The target is a response regulatory domain-containing protein from Desulfobacteraceae.

Target sequence: MCRSFLVVDDSKSMRSAIKRTILRAGFDDLKIFEAKDGKEALCLIESTPIDLIITDYNMPEMDGFEFITILKGKRDYKDIPVLLMTGEINEDKLEKFKNIGVNVHIKKDIKPEEIKPILSFTLNKFE

Starting nanobody, numbered sequentially along the chain: QVQLQESGGGLVQAGGSLRLSCAASGNTISTYIMGWYRQAPGKEREFVAAINSAGLTLYADSVKGRFTISRDNAKNTVYLQMNSLKPEDTAVYYCASLDNGYWGQGTQVTVSS

Predicted starting complex, target first:
């Protein structure tokens, strides 16, 4: 079965960079979709099965916190795993996301060998 | 900022055991995904093991069944128990916070035949 990831970030260059990093991590049969903000992401999720979401926090229109809050309120999508992209560690911000069920975050310049175990955990691959 | 300091490396004969420790300072690591990587001279750094904030673990195939990662959040420390060591386990072992890119200085593990 093909796996589908969604990358949500308002920067085209950032979306391209993280997409390249994910592909270099070496998951088989992977398709990566993109959205520039939370509104576009919600629309895409309604029409396309998504197995994992990677989202920035700071986005225009609908930021990452509002996006995920709406997503988690929808029965059909509340269990889609979400990874938060952040440029800095802010414990208050991380706790806010933890309270809505987002327990995993990554830095924006993460390398393929670093992201691979994180994605594996998120997809429920245990060893 | 978080600083990671590995310890417990050394010289051991094949079949032996070592326990590596990774002490964190500067901030708590209880919510981080923590991992161990290793790099032999002239080779790419490779994944060894990781543990998430909930205690779930992941291992490279080459170490599964022999190595155990664990965490003690009260001591802000991550461990790697390495059993049944083989010469191909010889490397510098690095502790890392995978979700924010902090790395330790590394500790040498040498397994003699």

All structures and binding effects described here came from prediction rather than measurement.

## Mutant 1: A50T and L58F

Two CDR2 swaps, A50T and L58F, came out behind the starting template in the prediction. Binder A50 had rested against target F121, and binder L58 against target P117 and F121. Both replacements were larger and may have crowded this helical surface, but the mutant could not be placed reliably, and both swaps were dropped.

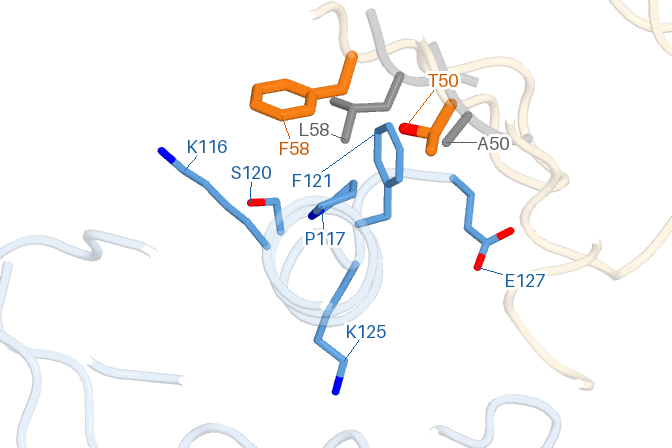
A50T and L58F near target P117, S120 and F121, with old side chains in gray, new ones in orange and target residues in blue. These views use one predicted model apiece and draw its polar contacts as dashes; the text follows the consensus of the predictions, so the two can differ.

## Mutant 2: T57L and G101D

With T57L in CDR2 and G101D in CDR3, computed binding stayed about level. Binder position 57 only grazed target F121 before and after. D101 packed against target K107 and formed a salt bridge with it, where glycine had made little contact. An exposed charge pair may barely repay the cost of shedding water, and the template was left unchanged.

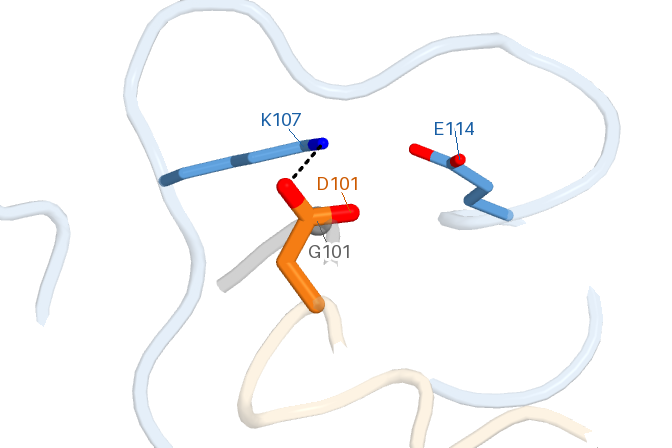
G101D beside target K107 and E114.

## Mutant 3: N52W and Y59R

Predicted affinity decreased when CDR2 received N52W and Y59R. Binder N52 had lain against target F121, while binder Y59 had no lasting contact. Tryptophan may have been too bulky beside F121, but with two swaps and an uncertain binding position, the cause remained open. Neither was kept.

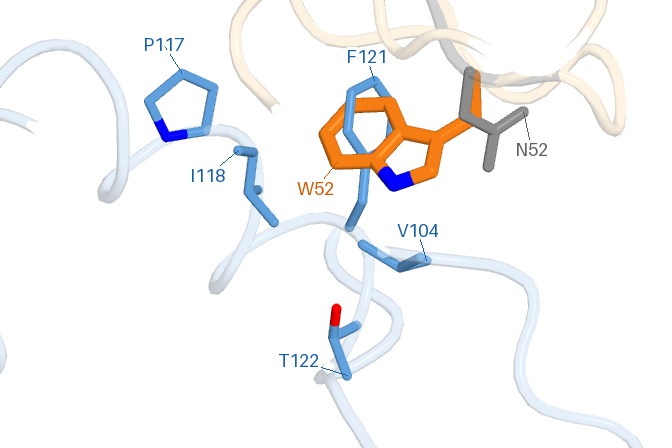
N52W near target P117, I118 and F121, with the mutant overlaid on the template's pose.

## Mutant 4: L58K and G101W

Pairing L58K in CDR2 with G101W in CDR3 sent computed binding down. The first swap put a charge where leucine had covered the nonpolar target residues P117 and F121. The second put a large ring where glycine had brushed target K107. Either could have been disruptive, and no dependable model of the complex emerged. The template stood.

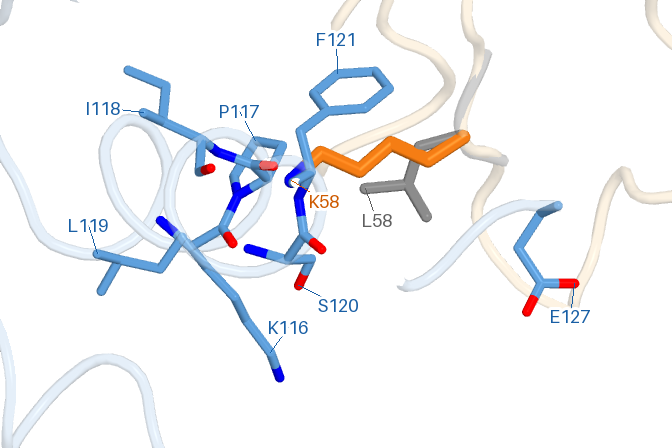
L58K near target P117, S120 and F121, with the mutant superimposed on the template's pose.

## Mutant 5: A50F and D99I

The mutant carrying A50F in CDR2 and D99I in CDR3 came out behind in the prediction. Binder A50 had fitted against target F121, and binder D99 had only skimmed target H105, I106 and I118. Either spot may have lacked room for a large hydrophobic group, though the pose was too uncertain to tell. Both swaps were discarded.

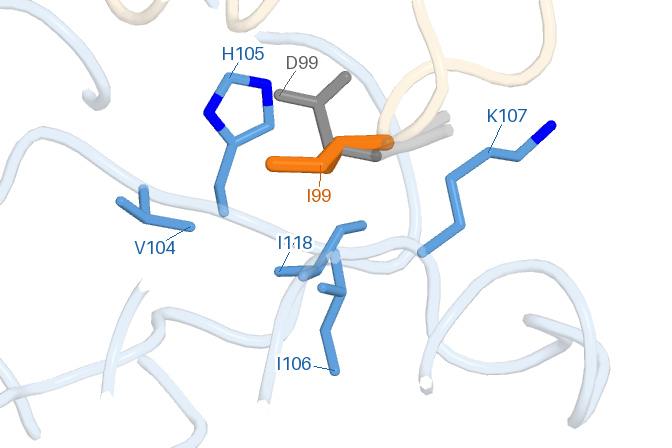
D99I beside target H105, I106 and I118.

## Mutant 6: N100I

A single CDR3 swap, N100I, increased predicted affinity. Binder N100 had made only glancing contact with target I89, H105 and K107, whereas isoleucine packed against I89. Replacing a polar amide with a branched hydrocarbon probably helped bury this nonpolar loop residue. The mutant became the template.

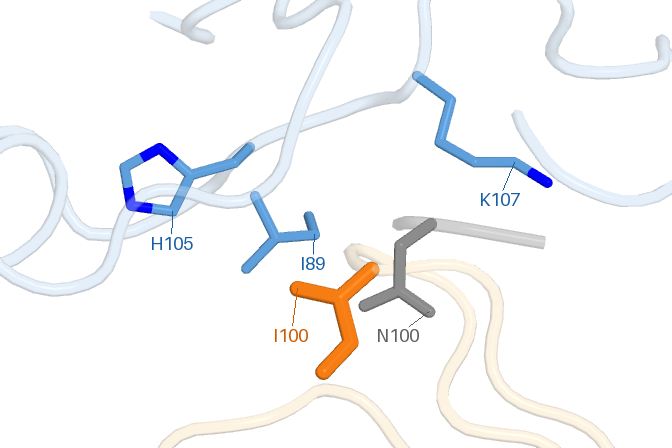
N100I among target I89, H105 and K107.

## Mutant 7: I29L

After I29L in CDR1, predicted affinity was essentially unchanged. Neither side chain held a consistent contact with the target, so exchanging one hydrophobic isomer for another had little to act on. The template kept I29.

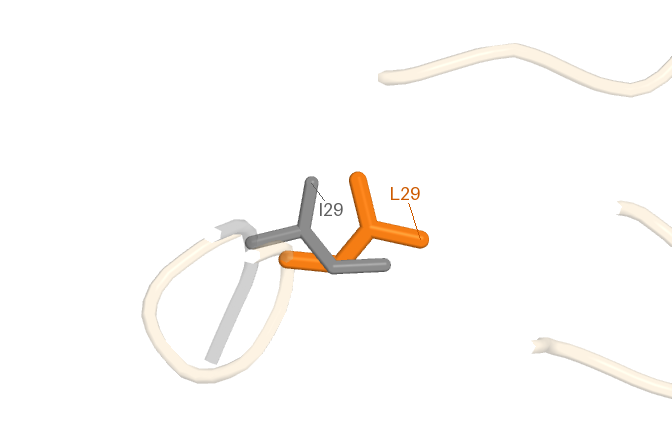
I29L, with no target residue close enough to be drawn.

## Mutant 8: L58K

Made alone in CDR2, L58K drove computed binding sharply down. Binder L58 had covered target P117 and F121, and with lysine there the complex could no longer be modelled with confidence. This isolated the swap from its partner in mutant 4 and suggested that a charged, flexible side chain was a poor substitute on this nonpolar patch. Leucine stayed.

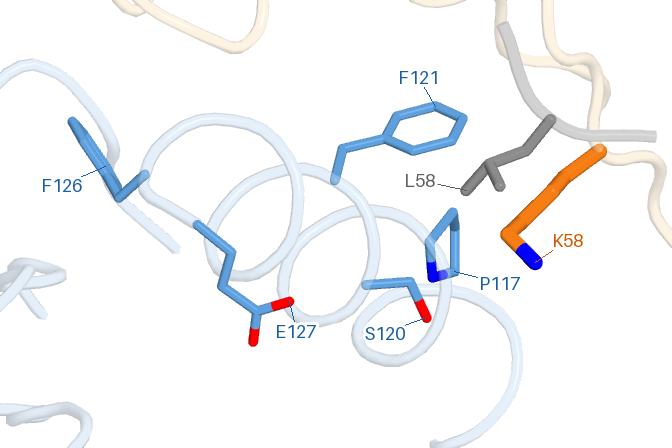
L58K near target P117, S120 and F121.

## Mutant 9: D99S

With D99S in CDR3, computed binding went up. Binder D99 had hovered near target H105, I106, K107 and I118 without a firm interaction. With serine, the binder's backbone formed a hydrogen bond to the backbone of H105, in a target strand. A small, uncharged side chain plausibly let the two main chains approach each other. S99 joined I100 in the template.

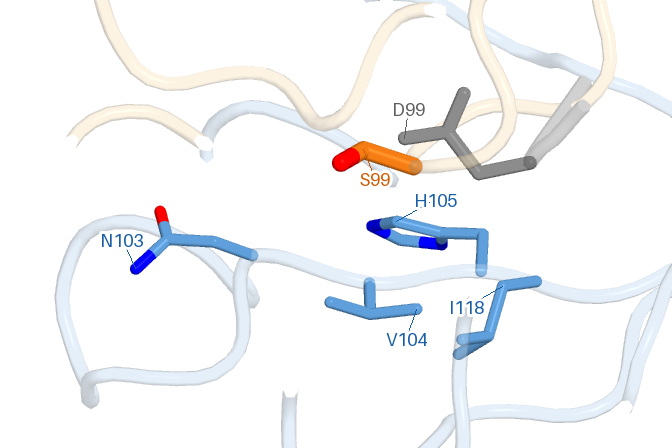
D99S beside target V104, H105 and I118.

## Mutant 10: I33L and S99N

Combining I33L in CDR1 with S99N in CDR3 left the mutant far behind in the prediction. Binder I33 had packed against target F121, and binder S99 had supplied the backbone bond to target H105. Altered branching at 33 or added bulk at 99 could have spoiled the fit, but no trustworthy pose was available to decide. Neither swap was retained.

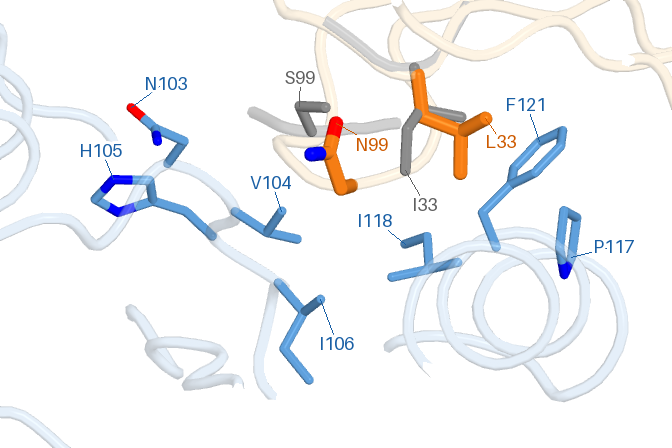
S99N and I33L near target H105, I118 and F121, with the mutant overlaid on the template's pose.

## Mutant 11: L58K

L58K, now on the template containing S99, decreased predicted affinity. This time the complex could be modelled: binder K58 lay against target S120 and F121 but lacked leucine's contact with P117. Lysine's hydrocarbon stem apparently replaced only part of the leucine packing, and the template again kept L58.

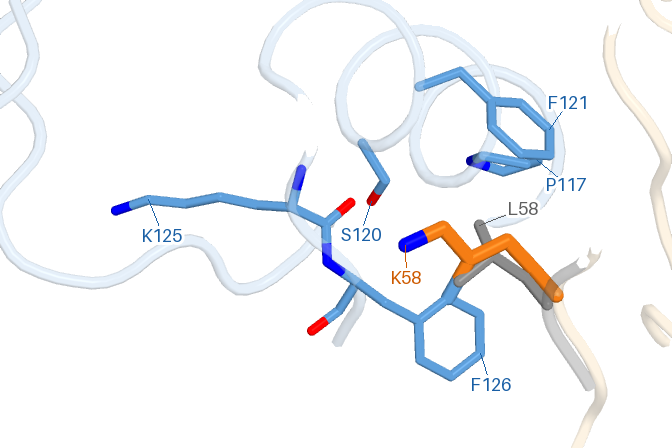
L58K beside target P117, S120 and F121.

## Mutant 12: I29L and L56N

The pair I29L in CDR1 and L56N in CDR2 came out ahead in the prediction. Binder position 29 still made no regular contact. N56 kept leucine's contact with target F121 and also reached target F126, in the loop beyond the helix, as did binder L58.

Since I29L had been neutral on an earlier template, L56N was the likelier contributor, although it was never tested alone. An amide can lie against an aromatic ring while remaining partly hydrated, which may have suited this edge of the patch. Both swaps entered the template.

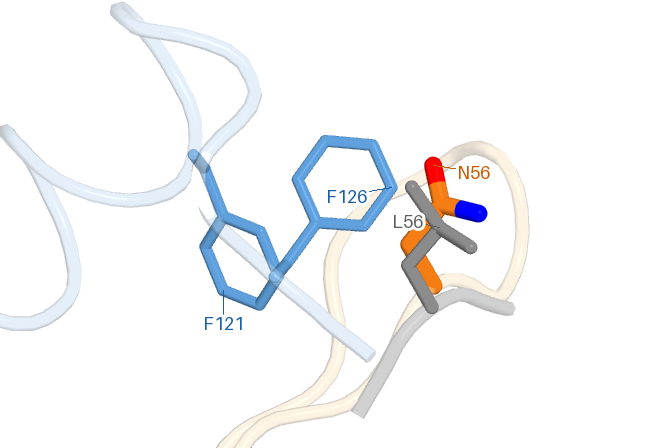
L56N beside target F121 and F126.

## Mutant 13: L58F and S99P

Computed binding went down steeply with L58F in CDR2 and S99P in CDR3. Binder F58 kept contact with target P117, S120 and F121, but exchanged F126 for K116. Binder P99 packed against target H105 and I106 without the backbone hydrogen bond, and binder L98 lost target P117. Proline has no backbone NH and restricts loop shape, which could explain the missing bond, though the two swaps' effects were not separable. The template was unchanged.

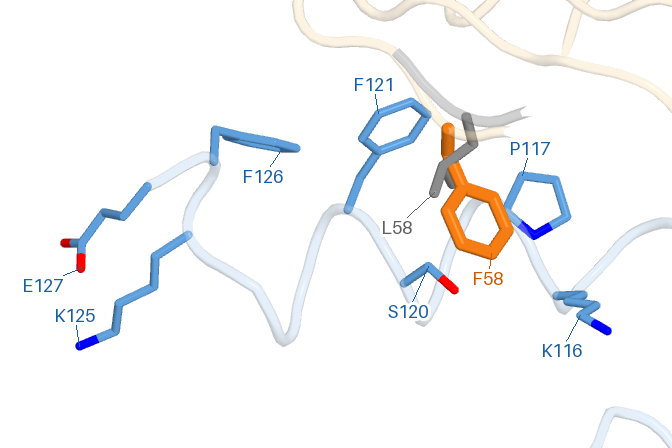
L58F near target K116, P117, S120, F121 and F126.

## Mutant 14: N27V and L58F

N27V in CDR1, together with L58F in CDR2, greatly decreased predicted affinity. Valine could not reproduce the side-chain hydrogen bonding available to binder N27, which had bonded to target E91. Phenylalanine replaced a leucine fitted against target P117, S120, F121 and F126. The resulting pose was unreliable, and both swaps were dropped. Every mutant containing L58F had fared poorly, but always with a second swap present.

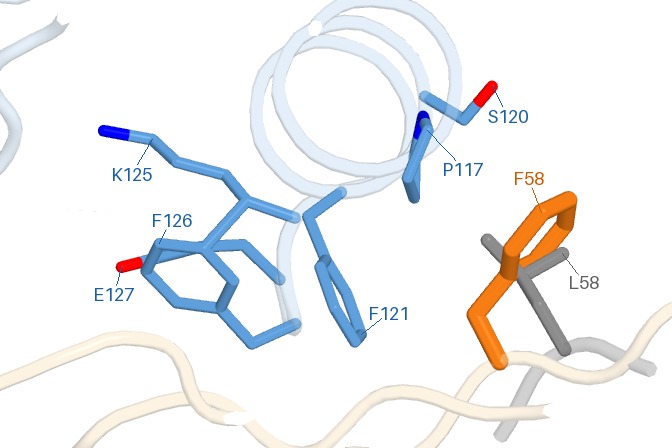
L58F near target P117, S120, F121 and F126.

## Mutant 15: L98A

On its own, the CDR3 swap L98A came out far behind in the prediction. Binder L98 had packed against target P117 and I118, while alanine met only E114. Binder S99 rearranged, trading its main-chain pairing with target H105 for a different hydrogen bond to that residue's backbone, a backbone bond to K107 and packing on I118.

Those new contacts did not compensate. Binder Y37 also lost its hydrogen bond to target E113, and binder I100 lost a contact it had by then made with target L94. Leucine seemed to anchor the surrounding interface, and it was retained.

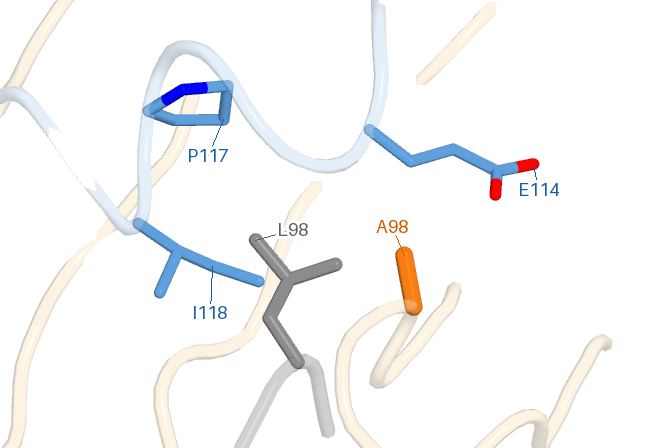
L98A beside target E114, P117 and I118.

## Mutant 16: S99D

Restoring aspartate in CDR3 through S99D decreased predicted affinity. The backbone bond to target H105 disappeared, leaving only faint contact with H105, I106 and I118, and binder I100 shifted from target L94 to I89. This mirrored mutant 9 and supported the inference that a small, neutral residue seated the loop better. S99 stayed.

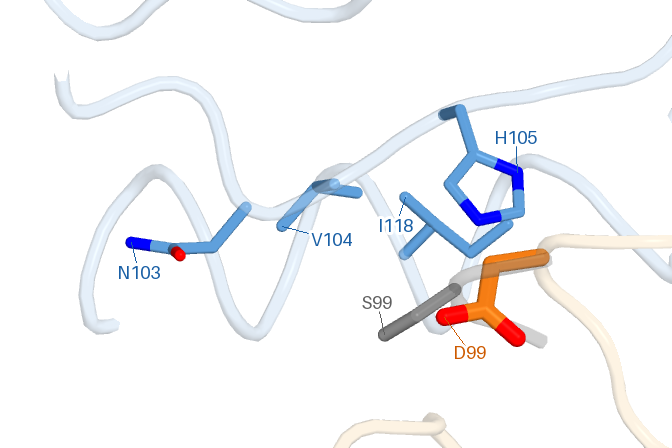
S99D beside target V104, H105 and I118.

## Mutant 17: N52D and L98A

When N52D in CDR2 accompanied L98A in CDR3, computed binding went far down. Binder D52 still lay against target F121, but binder N56 and L58 lost target F126. As in mutant 15, A98 gave up target P117 and I118 for E114, and binder Y37 lost its bond to target E113, while binder S99 found new hydrogen bonds. L98A alone had caused a large drop, so little could be concluded about N52D. Neither was adopted.

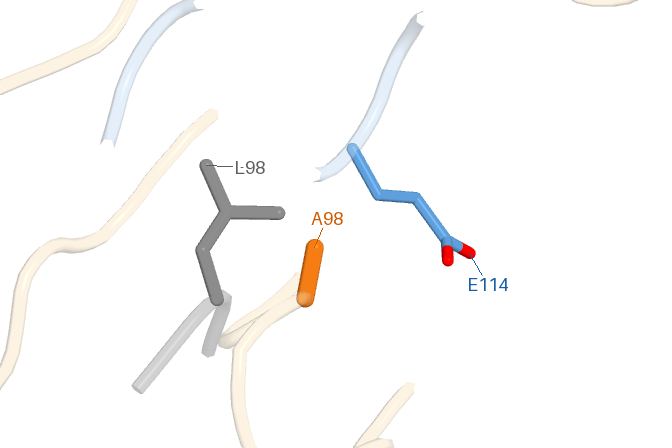
L98A near target E114, with the template overlaid on the mutant's pose.

## Mutant 18: I51T and S99K

Predicted affinity decreased markedly with I51T in CDR2 and S99K in CDR3. Binder position 51 remained at the fringe of target F121. K99 lost the backbone bond to target H105 and held no stable contact, while binder I100 left target L94. A long, charged side chain may have displaced CDR3, although an effect of I51T on the nanobody's own packing could not be excluded. The template stood.

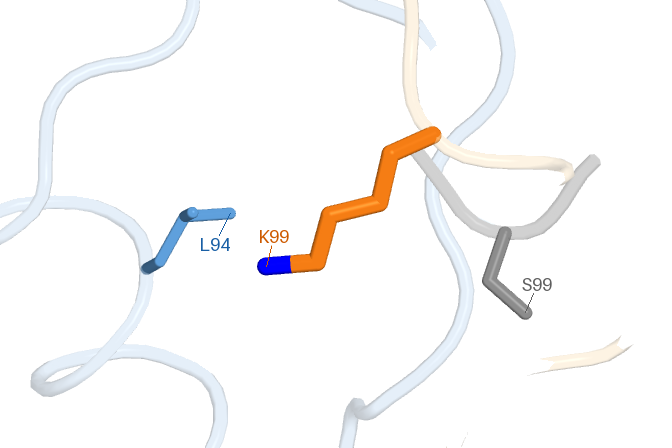
S99K and target L94, with the template superimposed on the mutant's pose.

## Mutant 19: T31I and I51V

T31I in CDR1 and I51V in CDR2 together sent computed binding up. Binder position 31 stayed clear of the target and position 51 still only grazed target F121, so their own contacts did not explain the gain. Nearby in CDR1, however, binder T28 gained a hydrogen bond to target K98, and binder L29 packed against target K98 and N103. The swaps may have repositioned this loop indirectly, though neither could be credited separately. Both were kept.

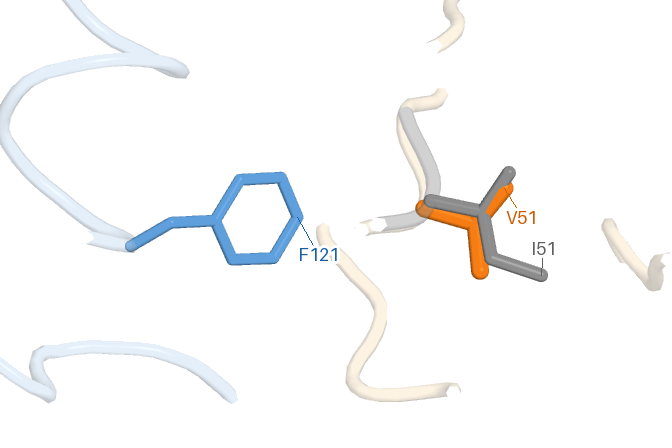
I51V near target F121.

## The resulting design

Mutant 19 was the best overall, carrying I29L, T31I, I51V, L56N, D99S and N100I. It came out far ahead of the starting nanobody in the prediction, with a confidently modelled interface.

Final sequence: QVQLQESGGGLVQAGGSLRLSCAASGNTLSIYIMGWYRQAPGKEREFVAAVNSAGNTLYADSVKGRFTISRDNAKNTVYLQMNSLKPEDTAVYYCASLSIGYWGQGTQVTVSS

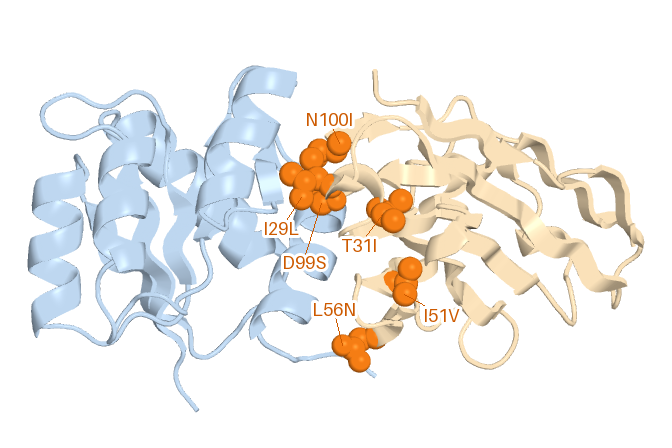
The whole final complex, with the target in pale blue, the binder in pale orange and side chains that differ from the start as orange spheres.

## What the predictions favored

The predictions favored close nonpolar packing on the target helix bearing P117, I118 and F121. Leucines at binder 58 and 98 had the clearest support, since lysine at 58 and alanine at 98 each lowered computed binding alone. Binder I33, F47, A50 and N52 completed this patch, and N56 extended it toward target F126. Larger residues at 50, 52 and 58 appeared only in unfavorable pairs, which argued more tentatively against bulk around F121.

In CDR3, the models preferred a small, neutral serine at 99, allowing a backbone bond to target H105, and a hydrophobic isoleucine at 100, facing target I89 or L94. Aspartate at 99 was disfavored, and every pair placing another residue there also came out behind.

Around this core, binder T28, L29 and Y32 engaged target L94, K98, N103 and V104, and binder Y102 met target I89. Framework residues Y37 and W103 contacted target E113 and E114, respectively, while binder R45 and K64 formed salt bridges with target E114 and E127. The mutant that added a salt bridge to target K107 brought no clear predicted gain, so preserving the leucine packing and the backbone bond had firmer support than adding charge pairs.